Scientist: The starting design is a nanobody against an HPt domain-containing protein.

Target: MSDEFIAVATQEVTDDINSIENILKLCVNDADVFQNASKFQKHTHKIKGLAPMMGKEPLGDLSASLDDLFKKIIDGQQIEGVFDLILDSIPHMKKSMNEIDYDFSQIDERIRQL

Starting design: EVQLVESGGGLVQPGGSLTLSCAASGFIYGIFYDAWYRQAPGKKRELVAGIWADGFTRYMDSVKGRFTISRDNAKNSVYLQMNSLRAEDTAVYYCATYLLEDGVVHVVWGQGTLVTVSS

How does it sit?

Colleague: Numbering sequentially along each chain, without an antibody scheme, the binder's Phe32, Tyr33, Trp52 and Tyr98 gather around Leu87 on a target helix. CDR2 also covers the target's Lys25 region, while CDR3 reaches its Pro91, His92 and Gln106. All structures and binding effects here are computed, with no experimental test.

Scientist: Can you check whether the Y33W mutant is a better binder than the start?

Colleague: It's predicted to be a far poorer one. Tyr33 in CDR1 rests against the target's Leu87, and with tryptophan there the binder has no reliable placement. The larger ring may not fit.

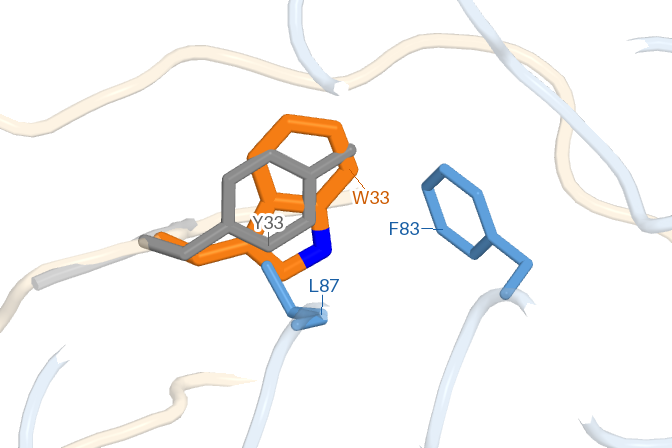
Y33W beside target Phe83 and Leu87, with the old side chain gray, the new one orange and target residues blue. In every panel, a dashed line is a polar contact in that particular model; only those that persist from model to model count as bonds in the text.

Scientist: Does Y59V bring about stronger binding than the start?

Colleague: Yes, stronger binding is predicted, and this becomes the working design. Tyrosine and valine at this CDR2 position both just graze the target's Val28, so the contacts don't explain the gain.

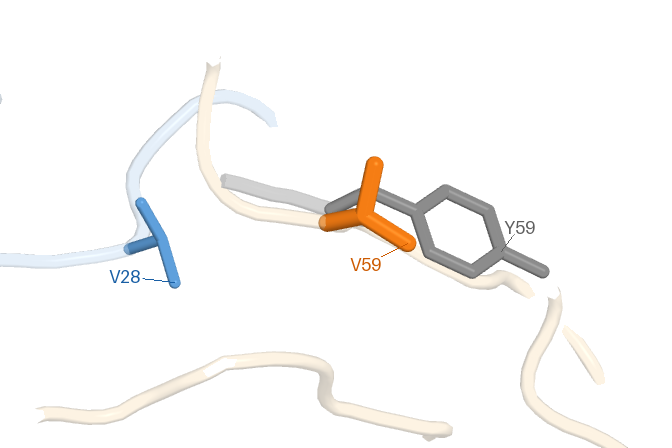
Y59V beside target Val28.

Scientist: Is the working design's binding enhanced by Y33L?

Colleague: No, it's expected to be greatly diminished. Leucine is hydrophobic, yet the mutant finds no convincing position on the target. Packing against the target's Leu87 may depend on tyrosine's flat shape and reach.

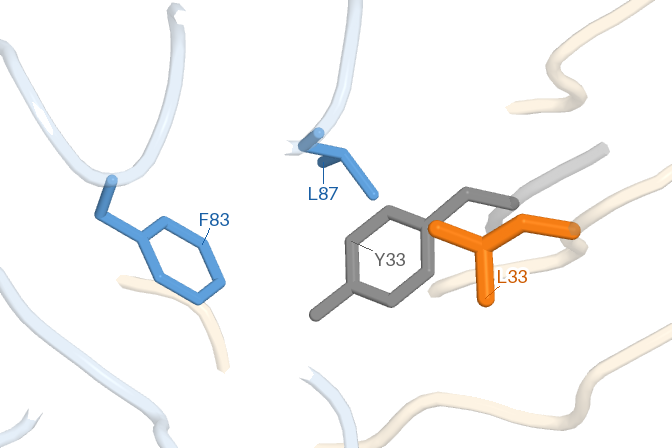
Y33L beside target Phe83 and Leu87.

Scientist: Is the R58Q mutant worth pursuing for binding?

Colleague: Yes, it's predicted to bind better, so R58Q joins Y59V in the working design. Arg58 in CDR2 lies against the target's Leu26 and hydrogen bonds to its backbone. Glutamine instead bonds to the target's backbone at Leu24, Lys25 and Cys27, and rests on Val28. Its shorter side chain, with an amide that both donates and accepts hydrogen bonds, probably suits this spot where helix gives way to loop.

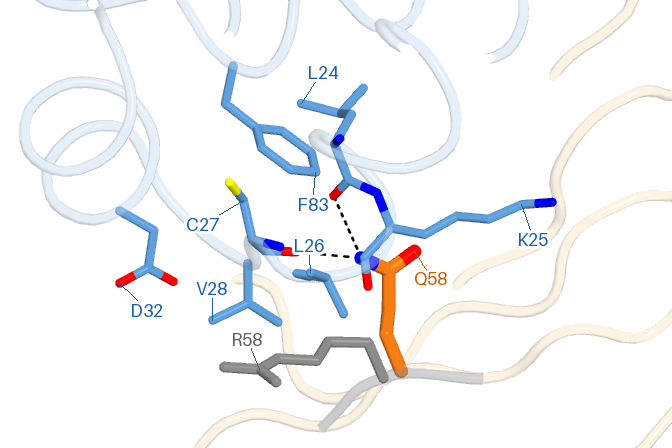
R58Q with target residues Leu24 through Val28.

Scientist: True or false: going back with V59Y would cost the working design some binding.

Colleague: False; predicted binding is retained. Either residue only brushes the target's Val28. Valine stays, though its earlier advantage isn't evident now that the binder has Gln58.

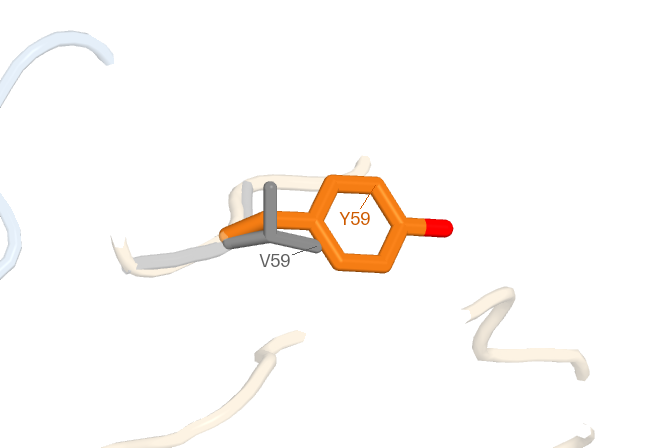
The V59Y change in the binder.

Scientist: What happens to affinity when Q58L is introduced?

Colleague: Predicted affinity falls sharply, and no dependable complex emerges. Leucine is close to glutamine in size, but its side chain cannot hydrogen bond to the target's backbone, which suggests those bonds matter.

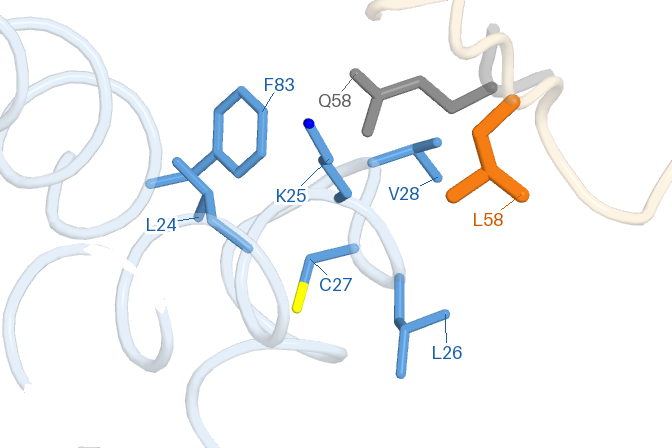
Q58L with target residues Leu24 through Val28 and Phe83.

Scientist: Is the V104K mutant a better binder than the working design?

Colleague: No, they're modelled as on par, so valine stays. Both side chains at this CDR3 position merely skim the target's His92 and Gln106, probably leaving the added charge little to act on.

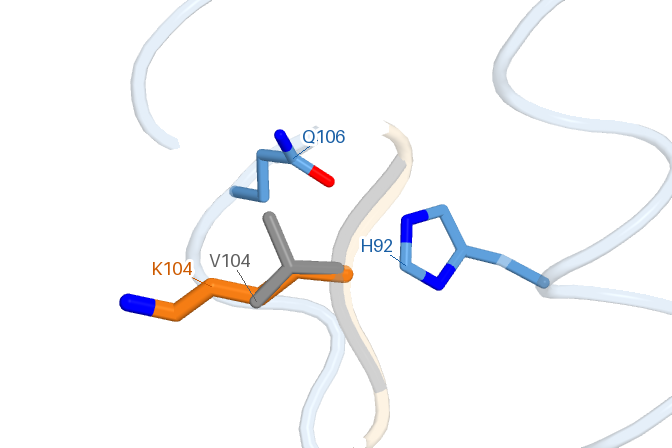
V104K near target His92 and Gln106.

Scientist: Does W52E bring about stronger binding?

Colleague: No, predicted binding weakens greatly. Trp52 in CDR2 spans the target's Glu21, Leu24, Lys25, Leu87 and Ile90. With glutamate, the binder's placement becomes uncertain. A small charged group is probably a poor substitute for a broad ring over those leucines and the isoleucine.

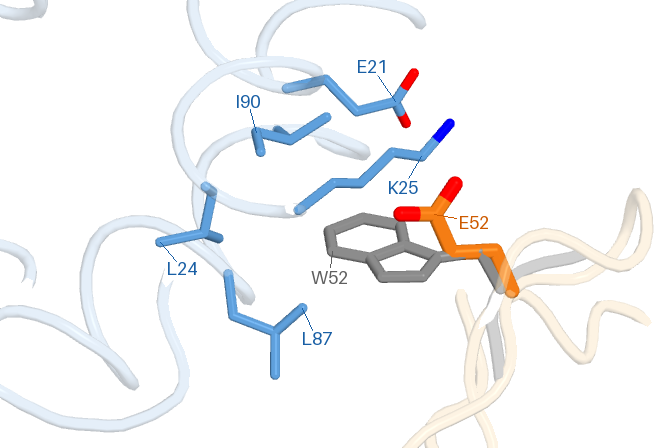
W52E laid onto the earlier design's pose, with target Glu21, Leu24, Lys25, Leu87 and Ile90.

Scientist: Is binding enhanced by W52M?

Colleague: No, it's much diminished in the prediction. Of tryptophan's partners on the target, methionine keeps only Lys25. The binder's Phe32 picks up contact with the target's Asp88, but that apparently can't make up for the lost coverage.

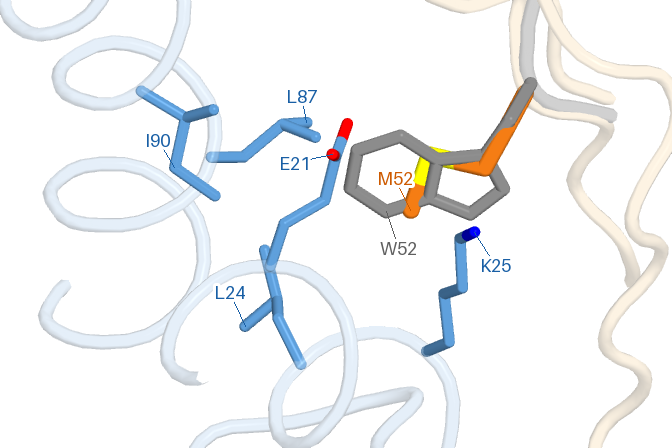
W52M with target Glu21, Leu24, Lys25, Leu87 and Ile90.

Scientist: Is W52L worth pursuing?

Colleague: No, it's expected to bind far worse, with no trustworthy bound arrangement. Together with methionine, this suggests hydrophobicity alone is insufficient: bridging from the target's Leu24 to its Leu87 seems to take tryptophan's breadth. Trp52 stays.

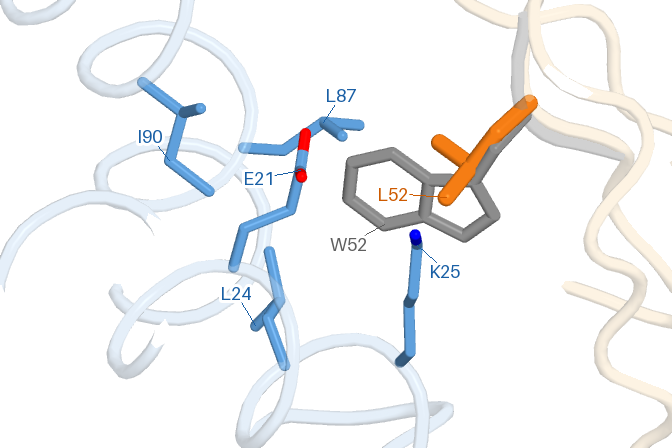
W52L laid onto the earlier design's pose, with target Glu21, Leu24, Lys25, Leu87 and Ile90.

Scientist: True or false: F32L would cost the binder some binding.

Colleague: True, much of the predicted binding is lost. Phe32 in CDR1 lies across the target's Leu87 and Pro91, about a helical turn apart. The leucine mutant can't be placed with confidence, perhaps because it lacks the flat surface to cover both.

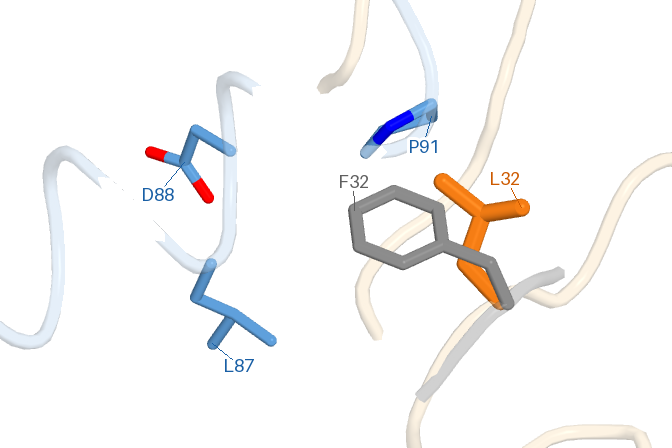
F32L laid onto the earlier design's pose, with target Leu87, Asp88 and Pro91.

Scientist: What happens to affinity with V104I?

Colleague: Computed affinity holds steady. Isoleucine's extra carbon turns a glancing touch on the target's Gln106 into packing, but hydrophobic contact with a polar side chain may be worth little. The change isn't kept.

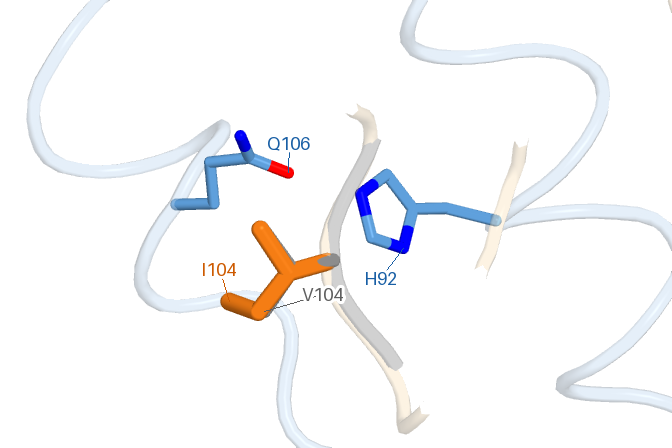
V104I near target His92 and Gln106.

Scientist: Can you check whether Y33H makes a better binder than the working design?

Colleague: It makes a poorer one in the prediction, though the drop is smaller than with tryptophan or leucine. Histidine still meets the target's Leu87, but the binder's Gln58 loses its hydrogen bonds to the target's backbone at Leu24 and Lys25. Tyr33, which stays, may help seat the binder so those bonds can form.

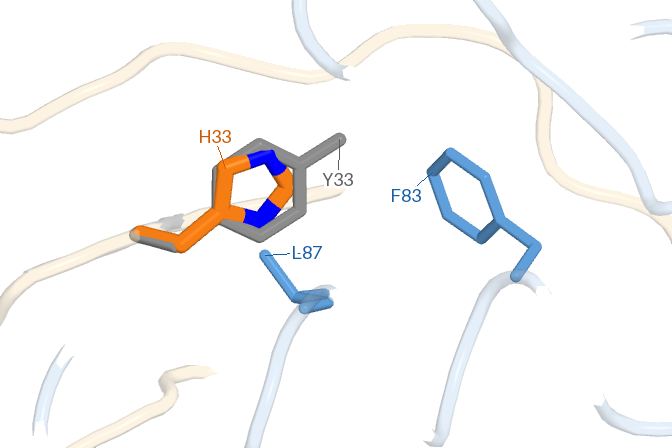
Y33H beside target Phe83 and Leu87.

Scientist: Does V105N bring about stronger binding?

Colleague: No, predicted binding matches the working design, which stands. Val105 in CDR3 touches the target's Asp88 and His92 and makes a backbone hydrogen bond to Gln106. Asparagine keeps that bond and adds others to His92 and the Asp88 backbone. Elsewhere, binder Phe32 gains contact with target Asp88, binder Tyr98 bonds to target Asp84, and binder Leu100 trades target Lys95 for His92. The new hydrogen bonds may only repay the cost of displacing water.

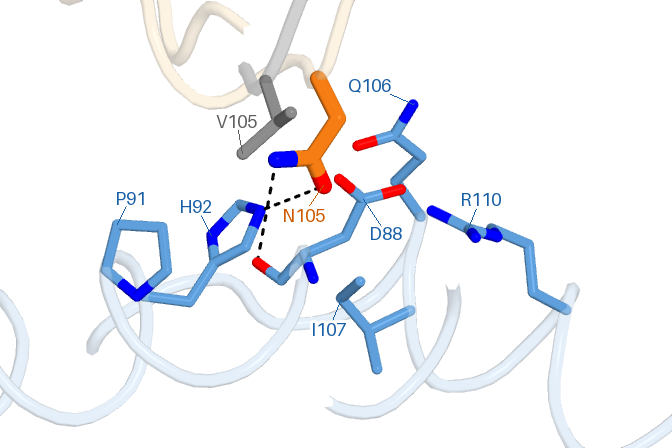
V105N with target Asp88, His92, Gln106 and their neighbors.

Scientist: Is binding enhanced by V104H?

Colleague: No, it's modelled as essentially unaltered. Histidine settles against the target's Gln106, which valine hardly reaches, while the binder's Val105 loses contact with the target's His92. Position 104 looks peripheral and remains valine.

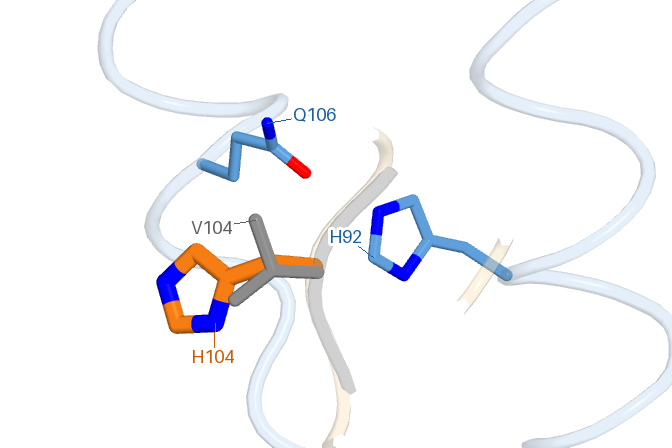
V104H near target His92 and Gln106.

Scientist: Is the V105H mutant worth pursuing?

Colleague: Not for binding, which is predicted to be unchanged, so valine stays. Histidine keeps valine's contacts, adds packing against the target's Gln106 and Ile107, and hydrogen bonds to its His92, Gln106 and Arg110. The binder's Phe32 and Leu100 shift contacts as they do with asparagine. Again, burying polar groups may cost as much as their bonds return.

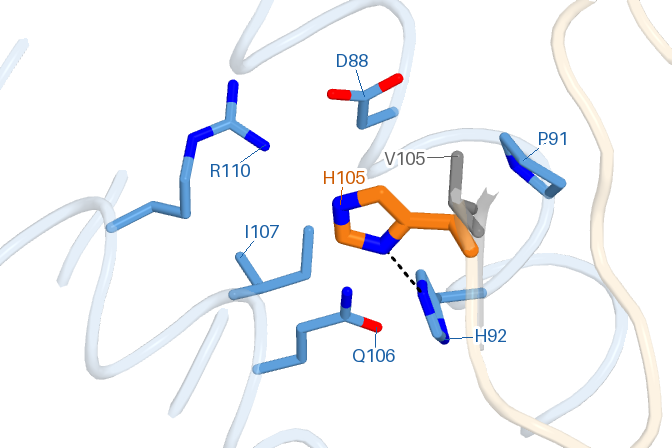
V105H with target Asp88, His92, Gln106, Ile107 and Arg110.

Scientist: True or false: F32G would cost the binder some binding.

Colleague: True, the predicted loss is large, and no clear binding position remains. Glycine removes the side chain covering the target's Leu87 and Pro91, and may also loosen CDR1. As with leucine, the missing ring is the likely cause, and Phe32 stays.

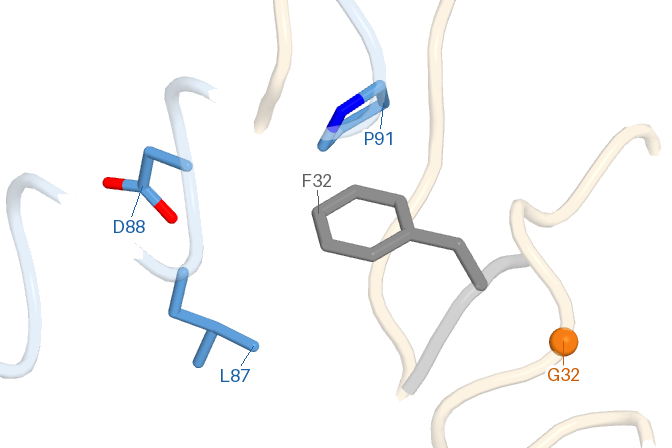
F32G with target Leu87, Asp88 and Pro91.

Scientist: What happens to affinity when Y98R is introduced?

Colleague: Predicted affinity rises, and the change enters the working design. Tyr98 in CDR3 leans on the target's Leu87. Arginine preserves that contact and adds salt bridges to the target's Asp84 and Asp88. It seems to suit this helix by offering a hydrocarbon stem to the leucine and a positive tip to the acids.

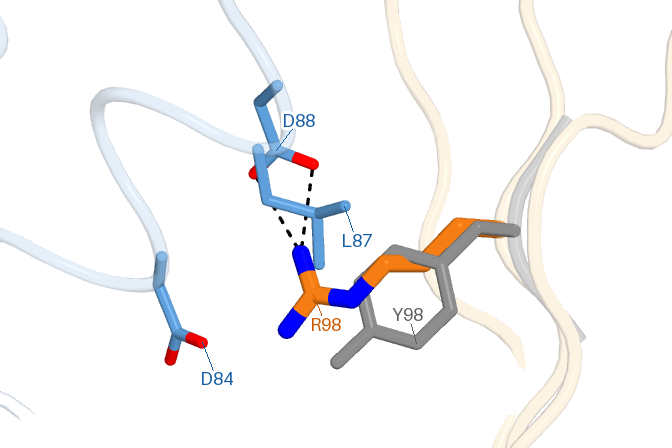
Y98R with target Asp84, Leu87 and Asp88.

Scientist: Which design comes out best overall?

Colleague: The one carrying R58Q, Y59V and Y98R, predicted to bind far better than the start. Its interface is confidently modelled, and includes a salt bridge from the binder's framework Lys44 to the target's Glu80.

Its sequence is: EVQLVESGGGLVQPGGSLTLSCAASGFIYGIFYDAWYRQAPGKKRELVAGIWADGFTQVMDSVKGRFTISRDNAKNSVYLQMNSLRAEDTAVYYCATRLLEDGVVHVVWGQGTLVTVSS

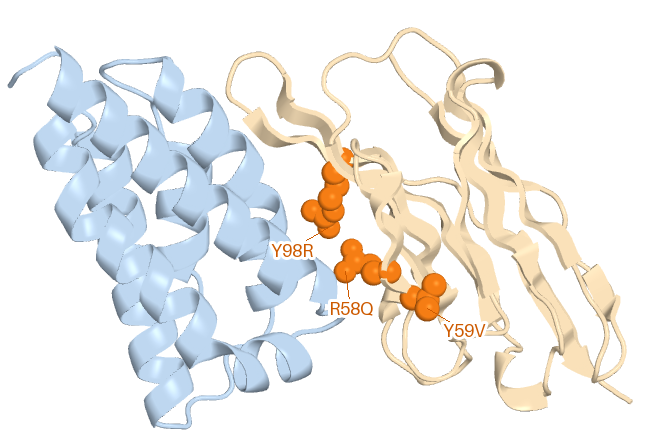
The final complex, with the target pale blue, the binder pale orange and the side chains changed by R58Q, Y59V and Y98R as orange spheres.

Scientist: So what does this target want from a binder?

Colleague: The predictions favor aromatic side chains of particular shapes around the target's Leu87: the binder's Phe32, Tyr33 and Trp52. Beside that core they favor well-matched polar groups, with glutamine at binder position 58 for the target's backbone near Lys25, and arginine at 98 for its Asp84 and Asp88. The case for valine at binder position 59 is less certain.

Binder positions 104 and 105 tolerate every change tried, but extra contacts there bring no predicted gain. The predictions argue against replacing the amide at 58 with a purely hydrophobic side chain, shrinking or removing the core rings, or enlarging Tyr33 to tryptophan.